The target is a peptidyl-prolyl cis-trans isomerase, an enzyme that speeds rotation about the peptide bond preceding proline. The site combines strand residues R74, I76 and F79, helical residues W140 and L141, and loops bearing G78, N121 to G123, K144, H145, R167 and H168. It offers both aromatic surface and positive charge.

Target sequence: MVQALQTLLPARILPQCPAMVSPTVFFNIAVDGEPLGRVSFELFADKFPKTAENFRAPSTGEKGFGYEVSCFHRIIPGFMCQGGDFTRHSGTGGKSIYGEKFDDENFILKHTGPGILSMANAGPNTNGSQFFICAAKTEWLDGKHVVFGKVKEGMNVVEAMERLGSRHGKTSKEITVADCGQI

The binder is a 125-residue nanobody, numbered sequentially rather than by an antibody scheme.

Starting sequence: EVQLVESGGGLVQPGGSLRLSCAASGFTVSSYDMAWFRQAPGKEREGVSGIDEGGDDTYYADSVKGRFTISSDNAKNTVYLQMNSLRPEDTAVYYCARLVGFSPQPQTEDDAPYWGKGTLVTVSS

All structures and effects here come from computational prediction, with nothing measured in the lab. Each round alters the parent, the best design so far. Changes are always to the binder, and the residues they contact belong to the target.

## Round 1

D111->L replaces a CDR3 aspartate that forms a salt bridge with target R74. Predicted affinity rises, and this becomes the parent. L111 gives up the bridge and packs against F79. Covering an aromatic ring is probably worth more here than an ion pair that competes with water.

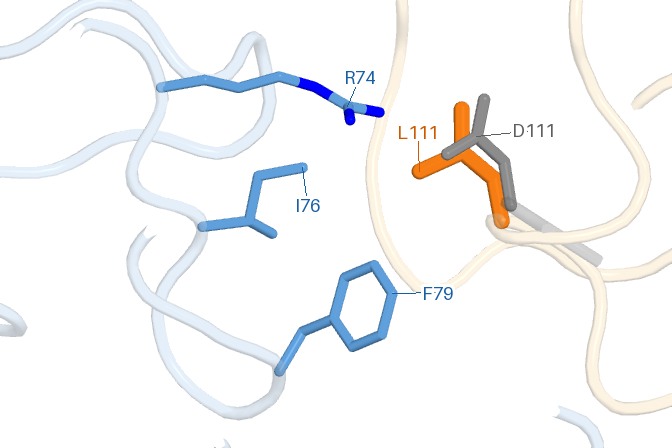
D111->L near R74, I76 and F79, with the old side chain gray, the new one orange and target residues blue. Dashes in these pictures mark polar contacts in a single prediction; a bond that most other predictions lack is treated as absent in the text.

## Round 2

F102->L/D110->V alters two CDR3 contacts. F102 lies against target H168 and shares a backbone hydrogen bond with R167. D110 hydrogen-bonds to H145 and through a backbone contact to W140, and packs against L141 and H145.

The calculation strongly disfavors the pair and finds no reliable pose. Valine cannot make side-chain hydrogen bonds and leucine lacks a ring, so either could be responsible.

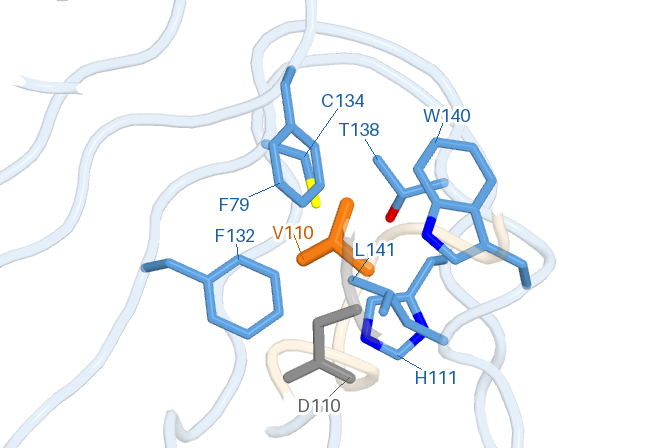
D110->V overlaid on the parent's pose, near W140 and L141.

## Round 3

In S31->D/V100->I, the CDR1 serine has no steady partner, while the CDR3 valine rests on target F79 and W140. Computed binding is about unchanged, so the parent stays. D31 makes no lasting contact either, and I100 meets the same two rings, which apparently accommodate the extra carbon.

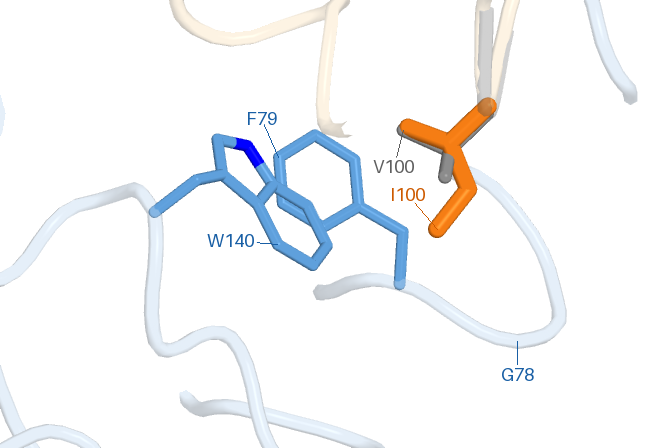
V100->I with G78, F79 and W140.

## Round 4

Q107->N shortens a CDR3 side chain that has no consistent contact with the target. The variant is expected to be a weaker binder and is dropped. N107 also finds no steady partner, so the contacts do not explain the loss.

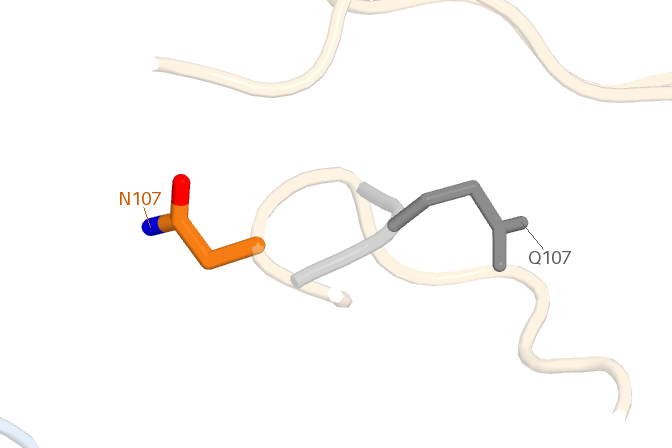
Q107->N with the parent overlaid on the new pose and no target residue close enough to draw.

## Round 5

V100->I/Q107->N combines changes at the valine on target F79 and W140 and the unengaged glutamine. Predicted affinity falls. I100 keeps both aromatic partners and N107 has none. Given round 4, the asparagine is the likelier cause.

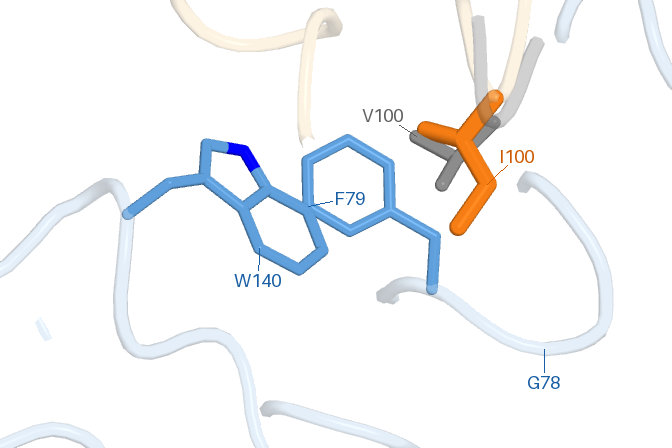
V100->I beside G78, F79 and W140.

## Round 6

E53->V/S103->N removes a CDR2 glutamate that packs against target R167 and forms a salt bridge with it, along with a CDR3 serine lacking steady contacts. Computed binding holds about level, and the parent is retained. V53 still lies against R167, while N103 just grazes R74. This salt bridge seems dispensable, perhaps because binder D33 also pairs with R167.

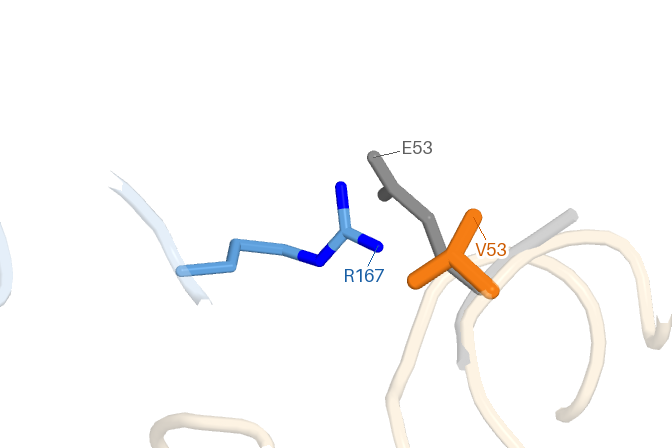
E53->V next to R167.

## Round 7

D57->N/V100->L/G101->D changes a CDR2 aspartate that brushes target H168, the valine on F79 and W140, and a glycine lightly touching I76 and R167. By the model, this variant is far less likely to bind, and its placement is uncertain. A side chain at 101 may crowd the interface, but the three effects cannot be separated.

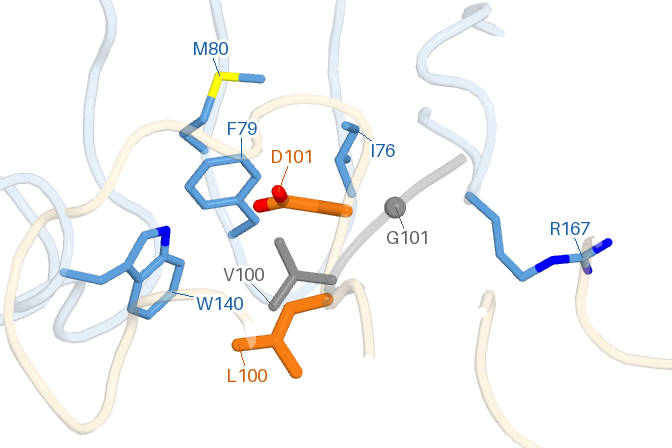
V100->L/G101->D overlaid on the parent's pose, near I76, F79, W140 and R167.

## Round 8

D33->Y/D110->W/L111->F puts aromatics at three contacts. D33 in CDR1 pairs with target R167, D110 engages W140, L141 and H145, and L111 sits on F79. Computed binding goes down sharply, with no dependable pose. Losing two bonded carboxylates while adding so much bulk plausibly spoils the fit.

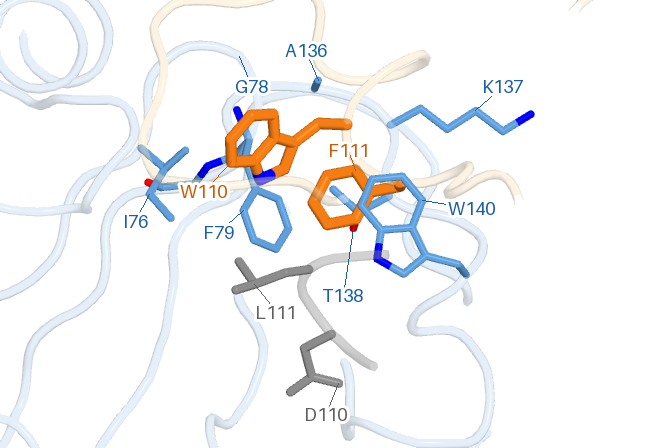
D110->W/L111->F overlaid on the parent's pose, near F79, T138 and W140.

## Round 9

E53->V/Q105->G/Q107->N replaces the glutamate paired with target R167 and two CDR3 glutamines without steady contacts. The calculation favors this combination, and all three changes carry forward.

V53 keeps the packing against R167, while G105 and N107 show no stable contact. Glycine may let the loop bend differently, but it is never tested alone. Q107->N, unfavorable by itself, can evidently belong to a better design in another context.

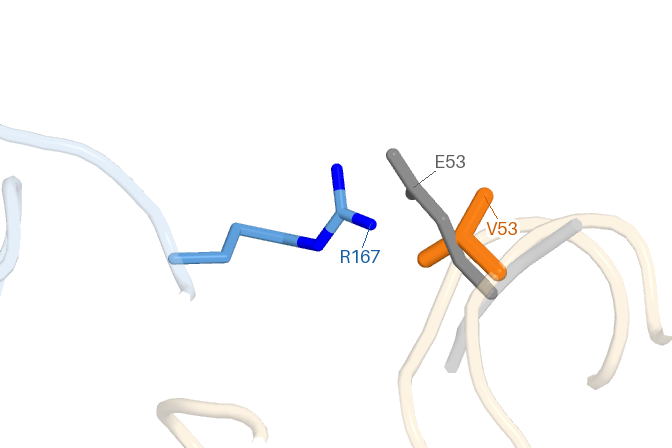
E53->V alongside R167.

## Round 10

F102->Y adds a hydroxyl to the ring lying on target H168, at the position whose backbone bonds to R167. Predicted affinity falls, and phenylalanine stays. Y102 preserves both contacts, so they offer no explanation, though the hydroxyl may lose water without gaining a partner.

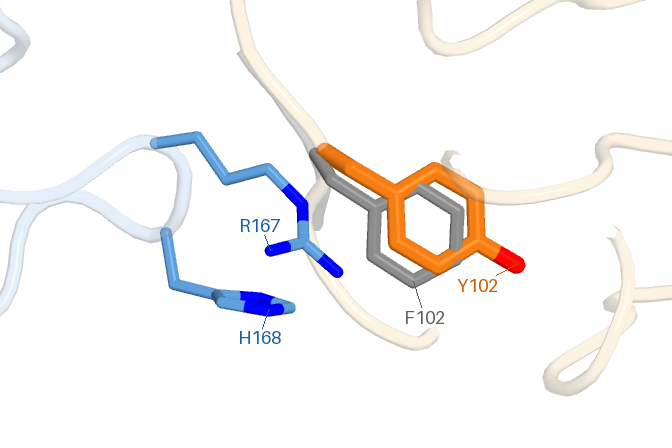
F102->Y with R167 and H168.

## Round 11

G101->E/F102->W/L111->F enlarges the glycine near target I76 and R167, the ring on H168 and the leucine on F79. The result is expected to be a much weaker binder, and no trustworthy pose emerges. Crowding is plausible at any of the three positions.

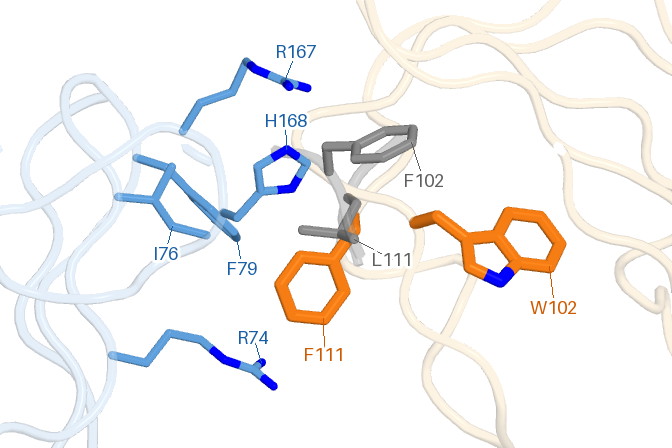
F102->W/L111->F among R74, I76, F79, R167 and H168.

## Round 12

V100->I/T108->F changes the valine on target F79 and W140 and a CDR3 threonine with no steady partner. Computed binding goes up, making this the new parent.

I100 covers the same rings, and F108 makes no consistent target contact. Since V100->I brought no gain in earlier pairings, F108 may help by shaping the loop, although neither change is isolated. In this parent, binder S103, P106 and N107 all reach the target.

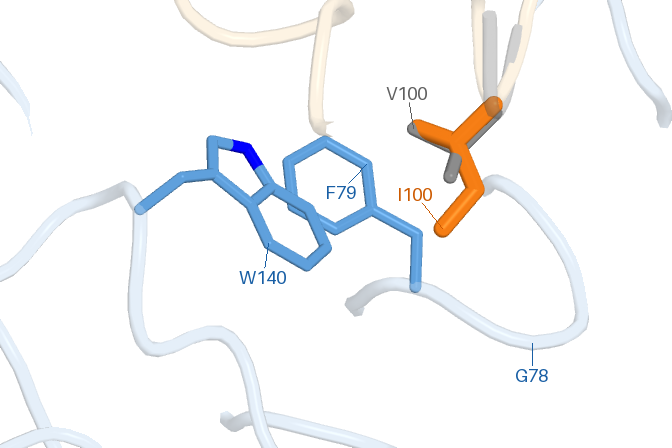
V100->I near G78, F79 and W140.

## Round 13

G101->R places a long, positive side chain where glycine skims target I76 and R167. Predicted affinity falls steeply, and the model cannot place the binder with confidence. Acidic replacements also appeared in much poorer variants, so limited room or a need for glycine's backbone flexibility fits better than charge alone.

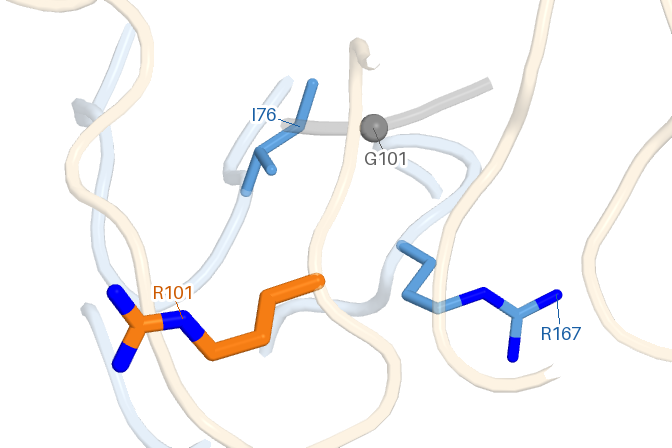
G101->R overlaid on the parent's pose, near I76 and R167.

## Round 14

V53->D/F102->L/P106->S alters the valine against target R167, the phenylalanine engaging R167 and H168, and a proline now resting on A122. The trio is heavily disfavored by the calculation.

D53 gains a salt bridge with R167, and S106 hydrogen-bonds to R74. However, L102 trades the phenylalanine's contacts for a backbone hydrogen bond to H168, and the unchanged binder N107 loses N121 and A122. The new polar bonds apparently cannot make up for a displaced CDR3.

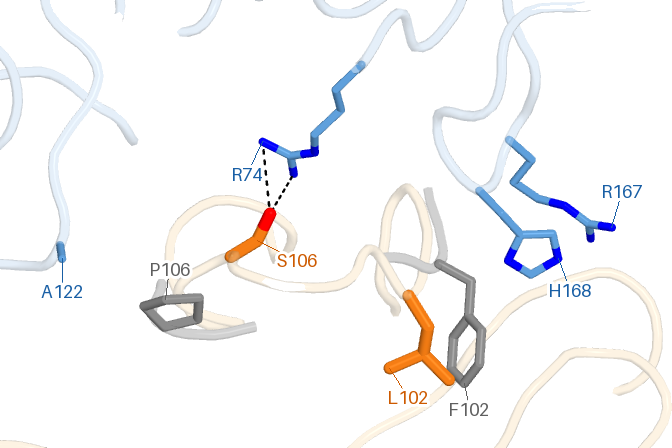
F102->L/P106->S with R74, A122, R167 and H168.

## Round 15

S103->Y/N107->W enlarges two polar residues. S103 hydrogen-bonds to target R74, while N107 bonds to both the backbone and side chain of N121 and packs against A122. Computed binding goes down a long way.

Y103 only packs against R74, W107 keeps just the bond to the N121 backbone, and binder P106 leaves A122. The large rings probably keep the loop from seating closely.

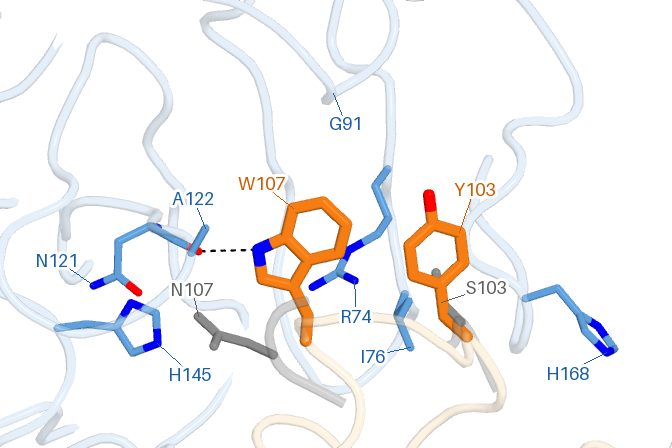
S103->Y/N107->W near R74, N121 and A122.

## Round 16

P113->W replaces a CDR3 proline lying against target W140. The model makes this variant much less likely to bind. W113 still touches W140, but binder P106 and N107 lose A122, and N107 loses a hydrogen bond to N121. Damage at this distance suggests that proline helps hold the whole loop in position.

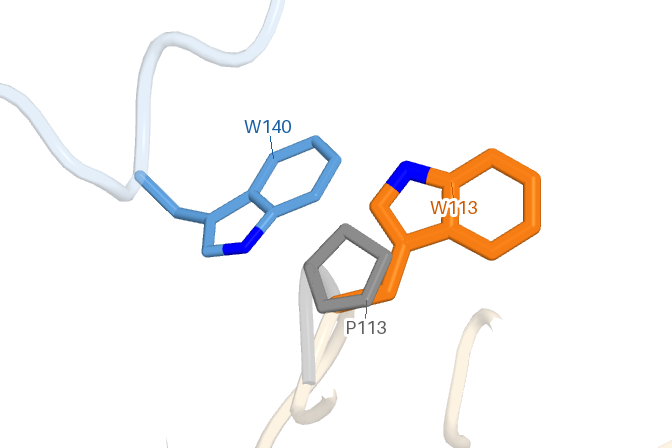
P113->W beside W140.

## Round 17

D52->E/N107->E/L111->R changes a CDR2 aspartate that pairs with target R167 and hydrogen-bonds to H168, the asparagine on N121 and A122, and the leucine on F79. Predicted affinity falls drastically, leaving no credible pose. Longer acids may misalign the polar contacts, and arginine brings positive charge near target R74, but individual contributions are unknown.

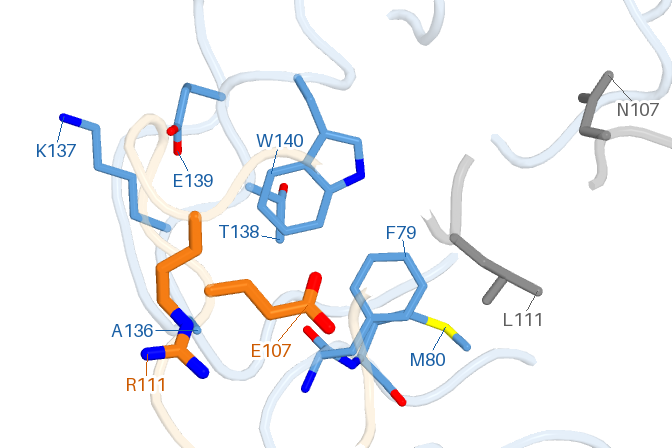
N107->E/L111->R overlaid on the parent's pose, near F79, T138 and W140.

## Round 18

D33->E lengthens the CDR1 side chain that forms a salt bridge with target R167. The variant is expected to be a far weaker binder and has no well-defined pose. The charge is unchanged, so this contact probably depends on aspartate's exact reach.

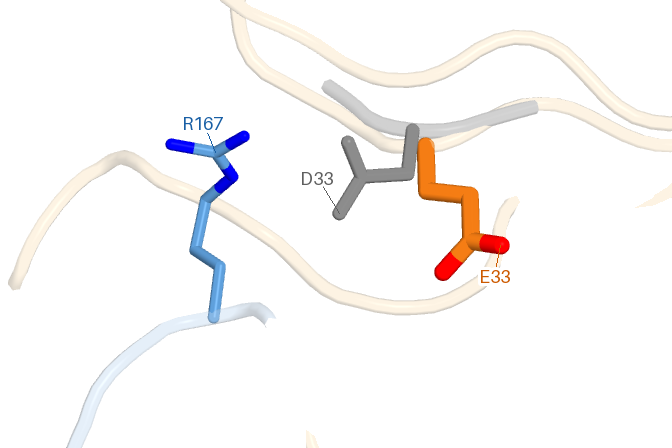
D33->E overlaid on the parent's pose, next to R167.

## The resulting design

The best design is the one from round 12, carrying E53->V/V100->I/Q105->G/Q107->N/T108->F/D111->L. Its modelled interface is confident, and the calculation favors it by a wide margin over the start.

Final sequence: EVQLVESGGGLVQPGGSLRLSCAASGFTVSSYDMAWFRQAPGKEREGVSGIDVGGDDTYYADSVKGRFTISSDNAKNTVYLQMNSLRPEDTAVYYCARLIGFSPGPNFEDLAPYWGKGTLVTVSS

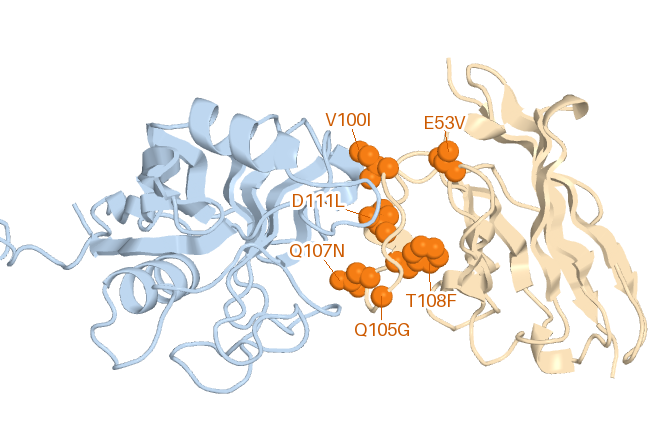
The final complex, with the target pale blue, the binder pale orange and side chains that differ from the start as orange spheres.

## What the target wants

The predictions favor compact nonpolar side chains on the aromatic patch: binder L111 on target F79, isoleucine or valine at 100 on F79 and W140, and P113 on W140. Around target R167 and H168, they favor the short acid D33, a bare glycine at 101 and phenylalanine at 102. Binder D52 also bonds here, while position 53 can be valine.

Elsewhere, the favored design uses binder S103 on target R74, P106 on A122, N107 on N121 and A122, E109 on K144, and D110 on W140, L141 and H145. None of these is isolated by a single change in the final setting. G105 and F108 arrive with predicted gains despite lacking steady contacts, so loop shape may matter too.

The clearest changes to avoid, by the model, are lengthening D33, putting arginine at 101, replacing P113 with tryptophan and, less severely, adding a hydroxyl to F102. Combinations that put large rings at existing contacts also fare poorly. Although the site is positively charged, extra salt bridges are no guarantee of better computed binding: the best design gives up two of its original ones.